Client: The target is a nucleotidyltransferase domain-containing protein from Spirochaetota, possibly a single domain: MNFGFTDRQKNLLKHILSKYIGSGAVIVYGSRANGKYTERSDVDLVIRGCNENSERLLLSIKDEIDESDFPFLVDIQYYESIKNPELINHINHVGKIIFECGKAH

The starting design is an 83-residue minibinder: MSDMEELKEVVREAYEELKRLKGLPLKKKDREYLEYLLERARRFMEAVERKGFSGERLREGEKIKRLYERMKERVIRRLKASQ

Predicted complex (target, then binder):
Amino acid sequence: MNFGFTDRQKNLLKHILSKYIGSGAVIVYGSRANGKYTERSDVDLVIRGCNENSERLLLSIKDEIDESDFPFLVDIQYYESIKNPELINHINHVGKIIFECGKAH
Amino acid sequence: MSDMEELKEVVREAYEELKRLKGLPLKKKDREYLEYLLERARRFMEAVERKGFSGERLREGEKIKRLYERMKERVIRRLKASQ
Repeated sequence: MNFGFTDRQKNLLKHILSKYIGSGAVIVYGSRANGKYTERSDVDLVIRGCNENSERLLLSIKDEIDESDFPFLVDIQYYESIKNPELINHINHVGKIIFECGKAH
Repeated sequence: MSDMEELKEVVREAYEELKRLKGLPLKKKDREYLEYLLERARRFMEAVERKGFSGERLREGEKIKRLYERMKERVIRRLKASQ
């Protein structure tokens, strides 16, 4: 699944994520996961199962994405911090893994 | 175009401007434009907040607030770095 990204865009995003996330997975949800995206759609991401869930880590990821050539607006959260049950159900139903750390946990 | 859509466009424009200015000195005109974009974004965010968020709009409202706050922080950081 390409989520409306070129191979270069997908590889750029995965490269950035891999620098910071040593465990778990990053999941795309929202319109890019359910196929209802446009060229201008945001990228909705959650990190699930990461050993470090610090705000500093999240800001570092956001900063590097913002400074890169990745052309889409990106929103990123930790799955484990989400309180809205409707959002949790949406992610569980339509979410698709874009990046998975090579170690099972 | 809704206030959320307008705000997203201002956010996109701010990031495009930050990328264009990367590695360049900020001229007075560049600083004024970034400040203009901050003020436009603030006004749209206020309009979004006045309408409120409920139900399905709650998720989108929470997201747009995060996008706005991140853009604001990035622009302010760039303006301070030029001093």

Where do they meet?

Consultant: Binder helices 1 and 3 face the target's acidic D42, D44, D63, D66, E67 and D75, along with its hydrophobic L59, L73 and L87. Every structure and outcome here is a computed prediction, with no laboratory measurement behind it. Mutated residues are always the binder's, and the residues they contact are the target's.

Client: The first trial is R59W/R70Y. R59 rests against target L87 and H90; R70 touches K62 and pairs with D66. Is this a stronger or weaker candidate?

Consultant: Much stronger, by prediction, so it becomes the best design so far. W59 covers target E86, L87 and H90, while Y70 lies against L59 and K62 and hydrogen-bonds to D63, D66 and nearby backbone. Broad rings probably fill these surfaces better, though the credit is shared.

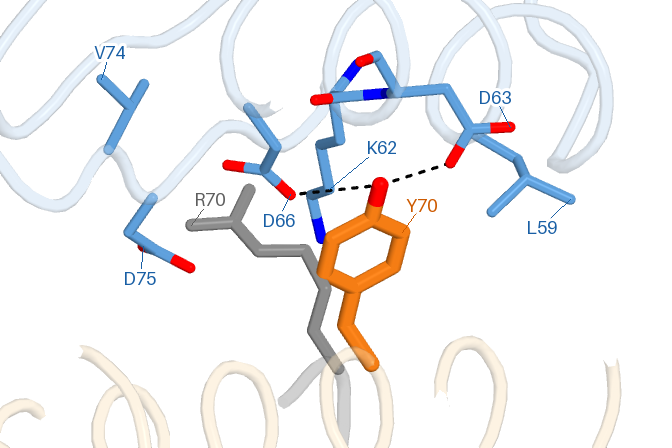
R70Y among target L59, K62, D63 and D66, with the old side chain gray, the new one orange and target residues blue. The close-ups each come from a single predicted structure, whose polar contacts are dashed; a bond that most other predictions lack is treated as absent in the text.

Client: In helix 3, L67 grazes target D42, V74 and D75, and R74 forms salt bridges with D63, D66 and E67. Does L67V/R74E enhance binding?

Consultant: No, predicted binding is sharply diminished. V67 has no lasting contact, and E74 sits near target D63, so repulsion probably replaces attraction.

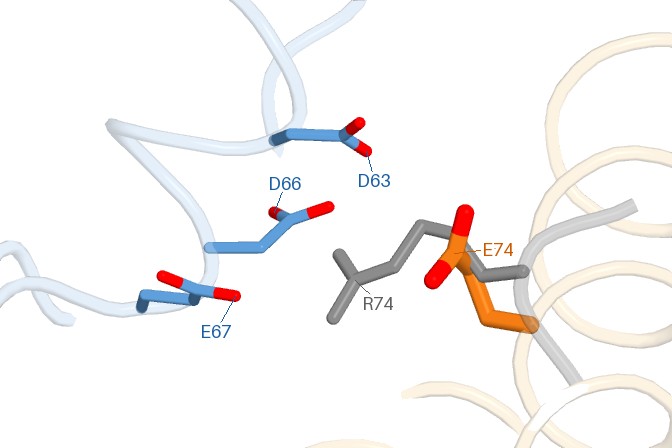
R74E beside target D63, D66 and E67.

Client: Rate K63I/R74E. Besides R74, it replaces helix 3's K63, which pairs with target D42 and D44 and touches D75.

Consultant: Very harmful, most likely. The prediction settles on no reliable binding arrangement, plausibly because both acidic clusters lose a positive partner.

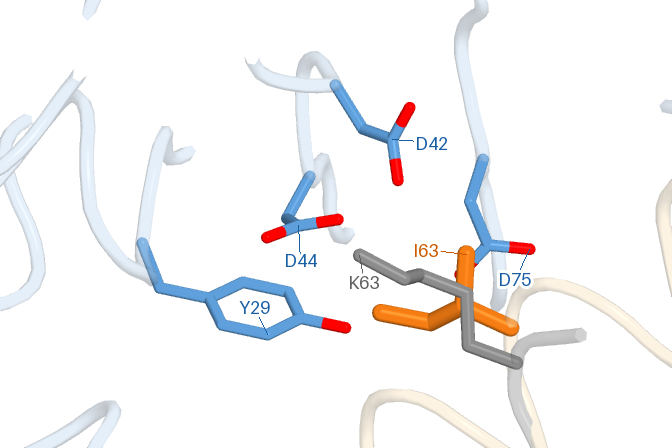
K63I, overlaid on the earlier pose, near target D42, D44 and D75.

Client: R12, in helix 1, touches target R40 and L73 and hydrogen-bonds to R40's backbone; L67 makes only glancing contact. True or false: R12Q/L67P outperforms the best design so far.

Consultant: False, it is expected to underperform badly, with no dependable pose. Proline may disrupt helix 3, which leaves the glutamine's effect unclear.

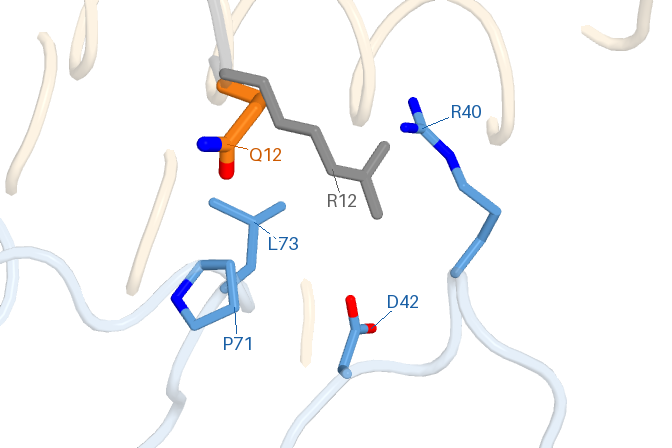
R12Q, overlaid on the earlier pose, near target R40, D42 and L73.

Client: W59 covers target E86, L87 and H90, and L67 sits near D42 and D75. Before I order W59I/L67D, does it hurt binding?

Consultant: Yes, predicted binding suffers greatly. I59 reaches only target L87, and D67 brings negative charge toward D42 and D75. Lost packing and repulsion could both contribute.

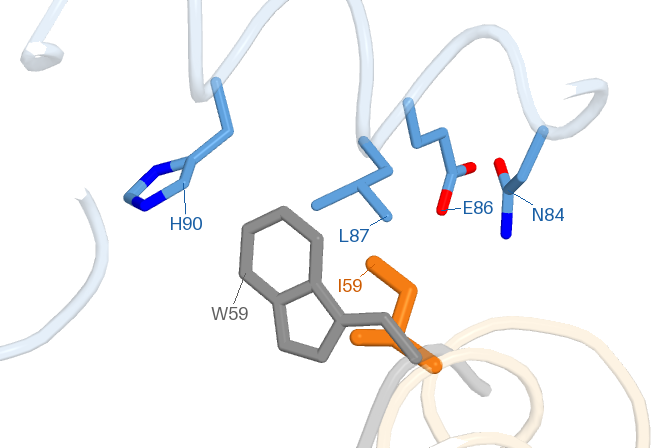
W59I beside target E86, L87 and H90.

Client: Helix 3's R66 pairs with target D75, and Y70 packs and hydrogen-bonds around K62 and D63. Is R66K/Y70R stronger or weaker?

Consultant: Far weaker, the prediction suggests. K66 keeps the salt bridge, and R70 pairs with target D63 and D66 but gives up the backbone hydrogen bonds and L59 contact. Either mutation could be responsible.

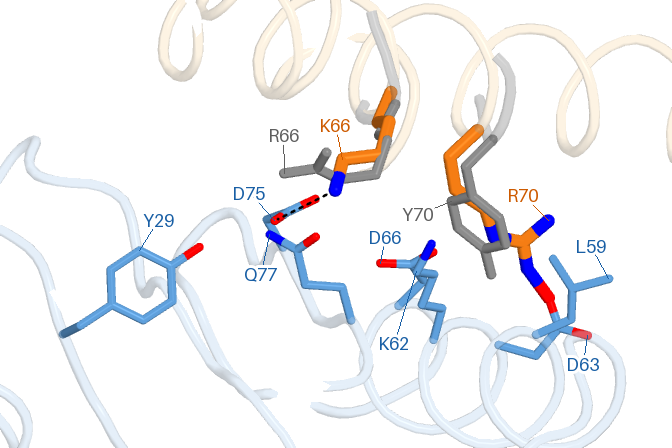
R66K/Y70R near target L59, K62, D63, D66 and D75.

Client: Helix 3's E62 has no regular target partner, while R74 bridges D63, D66 and E67. Does E62Q/R74H enhance binding?

Consultant: No, modelled binding is diminished. Q62 remains unengaged, and H74 only hydrogen-bonds to target D63. A shorter, mostly neutral histidine probably cannot serve the whole acidic cluster.

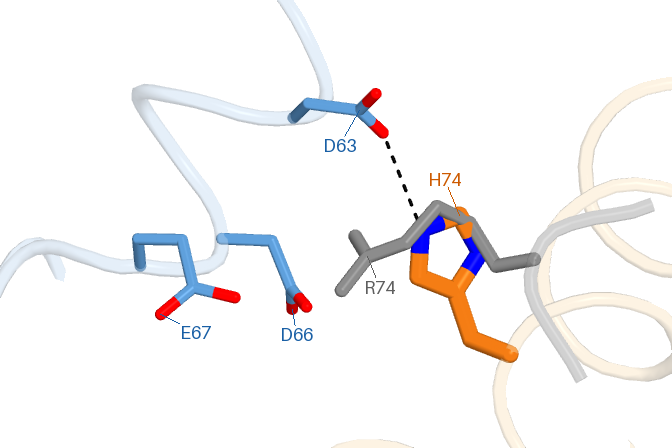
R74H beside target D63, D66 and E67.

Client: Rate L67V/Y70D, which alters the light touch near target D75 and the ring against L59 and K62.

Consultant: Strongly harmful, by prediction. V67 just brushes target D75. D70 pairs with K62 but crowds D66, and that repulsion plus the missing ring may outweigh the gain.

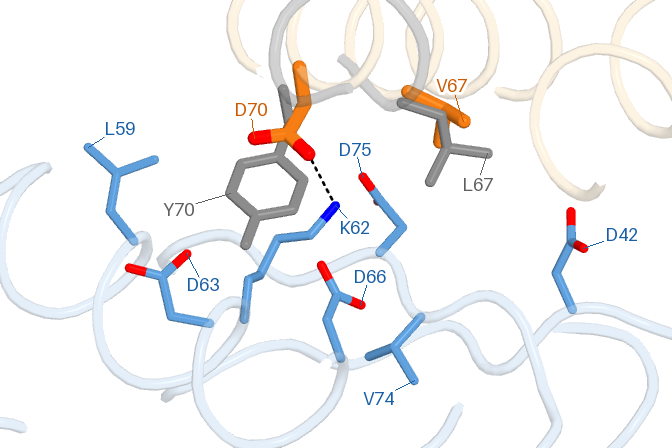
L67V/Y70D near target L59, K62, D66 and D75.

Client: G55, in the loop before helix 3, skims target E86, and Y70 holds its place around K62 and D63. True or false: G55S/Y70R outperforms the best design so far.

Consultant: False, a tie is predicted, so neither mutation is kept. S55 still skims target E86, and R70 touches L59 and pairs with D63. Arginine can apparently serve here, which casts some suspicion on R66K earlier.

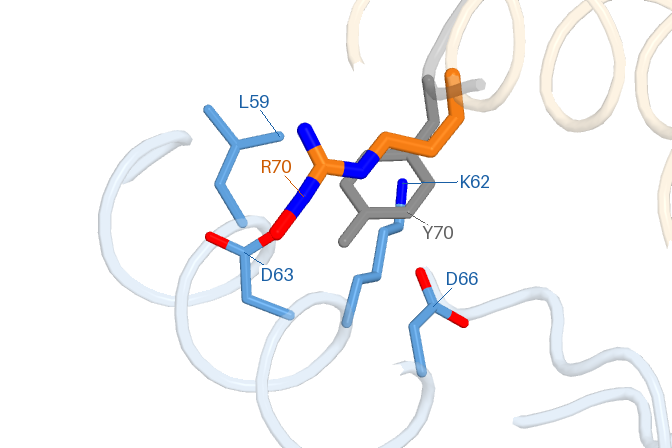
Y70R among target L59, K62, D63 and D66.

Client: W59Q/Y70R replaces the rings against target L87 and L59, respectively. Before I order it, does it hurt?

Consultant: Yes, binding is expected to suffer. Q59 touches only target L87, while R70 pairs with D63 and D66. Since Y70R can be tolerated, losing tryptophan's broad face is the likelier cause.

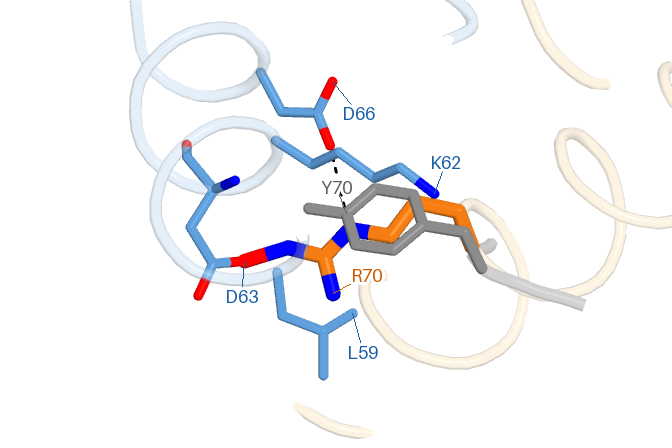
Y70R beside target K62, D63 and D66.

Client: R12 contacts target R40 and L73, and L58, in helix 3, grazes N84. Is R12H/L58F stronger or weaker?

Consultant: Neither; they are predicted to be equivalent. H12 keeps target L73 and hydrogen-bonds to D42, perhaps offsetting the lost R40 contact. F58 stays peripheral.

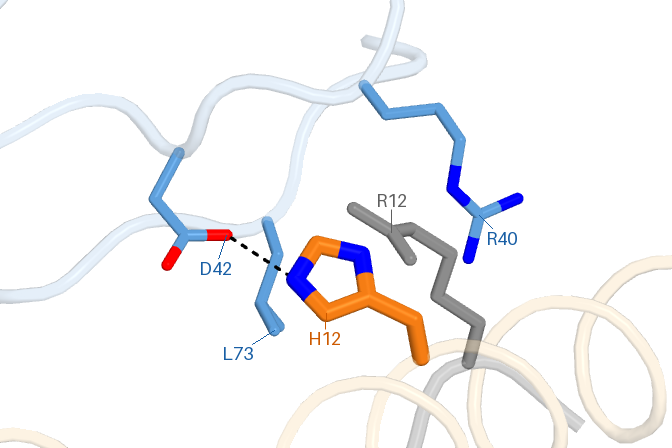
R12H near target R40, D42 and L73.

Client: Loop residue K22 pairs with target E67, and L58 hardly reaches N84. Does K22H/L58I enhance binding?

Consultant: No, predicted binding is essentially unaltered. H22 lets go of the target and I58 still grazes N84, so that salt bridge appears dispensable.

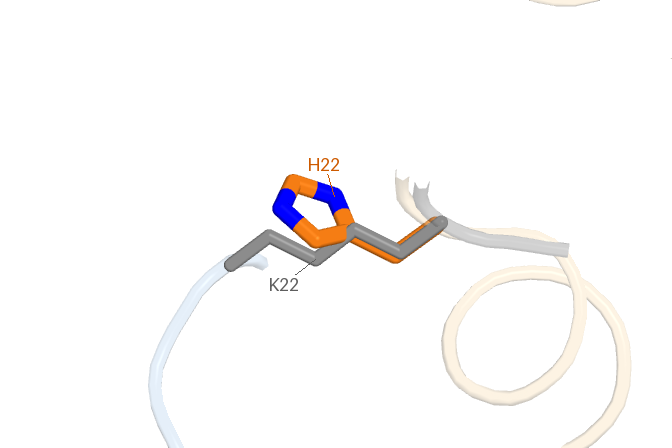
K22H, with the old binder overlaid on the new pose and no target residue close enough to draw.

Client: Rate Y33F/M71R. Neither Y33, in helix 2, nor M71, in helix 3, consistently touches the target.

Consultant: Beneficial, most likely, and this becomes the best design so far. R71 pairs with target D66, and binder Y15 gains contacts with F70, P71 and F72. F33 stays out of contact. The added positive charge is a plausible reason, though it is never tried alone.

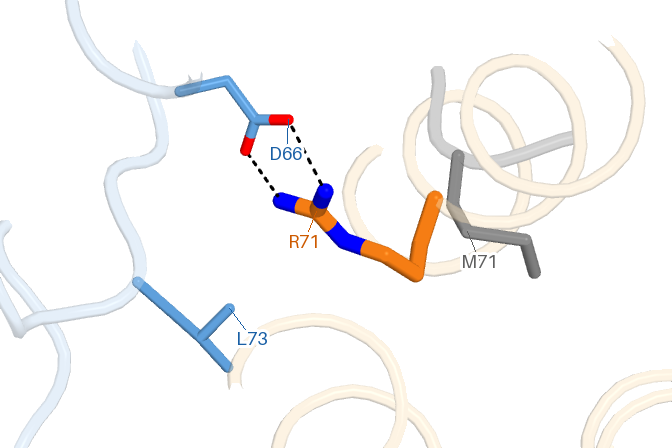
M71R near target D66 and L73.

Client: Y15, in helix 1, lies against target D66, P71, F72 and L73 and hydrogen-bonds to F70's backbone; R66 pairs with D75. True or false: Y15V/R66Q outperforms the best design so far.

Consultant: False, it is predicted to fall far short. V15 retains only target D66, and neutral Q66 scarcely reaches D75. Either the lost packing or the lost salt bridge could matter.

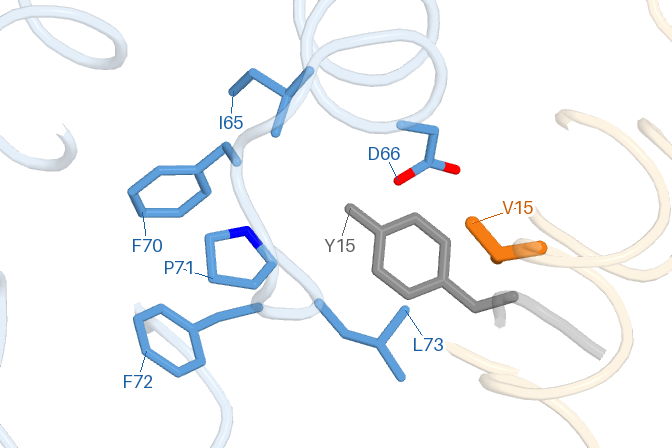
Y15V near target D66, F70, P71, F72 and L73.

Client: Y15 has those same loop contacts, and L67 now rests on target D75. Before I order Y15I/L67G, does it hurt?

Consultant: No, the prediction is essentially neutral, and it is not kept. Both new residues lose contact, but the binder shifts and its K29 engages target I65 and D66. That may compensate, so the tie says little about the original pose.

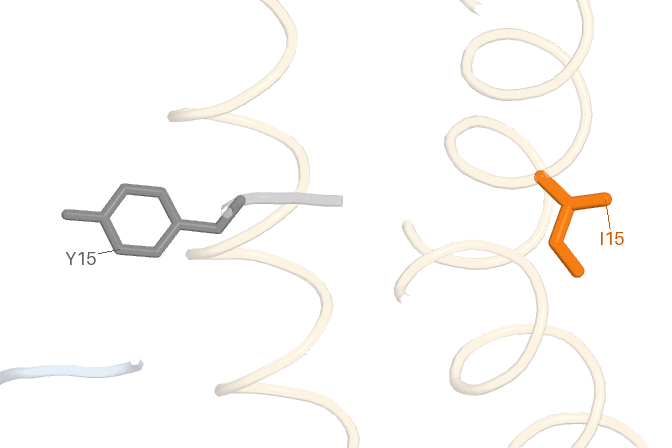
Y15I, with the old binder overlaid on the new pose and no target residue close enough to draw.

Client: Binder R42, in helix 2, and Y68, in helix 3, have no stable target contacts. Is R42E/Y68A stronger or weaker?

Consultant: Stronger, by prediction, and both are kept. Neither new residue engages the target, so the contacts do not explain the gain.

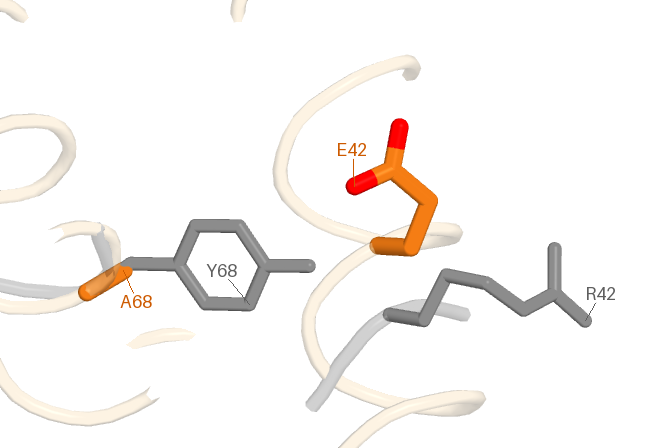
R42E/Y68A, with no target residue close enough to draw.

Client: Which design is best overall?

Consultant: That one, carrying Y33F/R42E/R59W/Y68A/R70Y/M71R. It is predicted to bind far better than the start, with a confidently modelled interface: MSDMEELKEVVREAYEELKRLKGLPLKKKDREFLEYLLERAERFMEAVERKGFSGERLWEGEKIKRLAEYRKERVIRRLKASQ

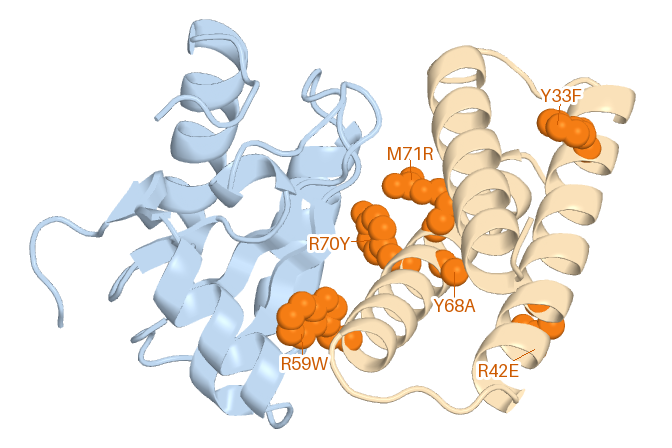
The final complex, with the target pale blue, the binder pale orange and mutated side chains as orange spheres.

Client: What does this target want from a binder?

Consultant: The predictions favor long, positive side chains along helix 3: K63 for target D42 and D44, R66 for D75, R71 for D66, and R74 and R77 for the cluster around D63. They favor tryptophan at binder position 59, against target L87 and H90, and tyrosine at 70, where arginine sometimes suffices. In this pose, binder Y15 suits the target's P71 and L73, while binder positions 12, 22 and 58 look more forgiving.

They argue against acidic residues at binder positions 67, 70 and 74, proline within helix 3, and smaller side chains at 59. Because mutations come in pairs, each single-position preference remains an inference.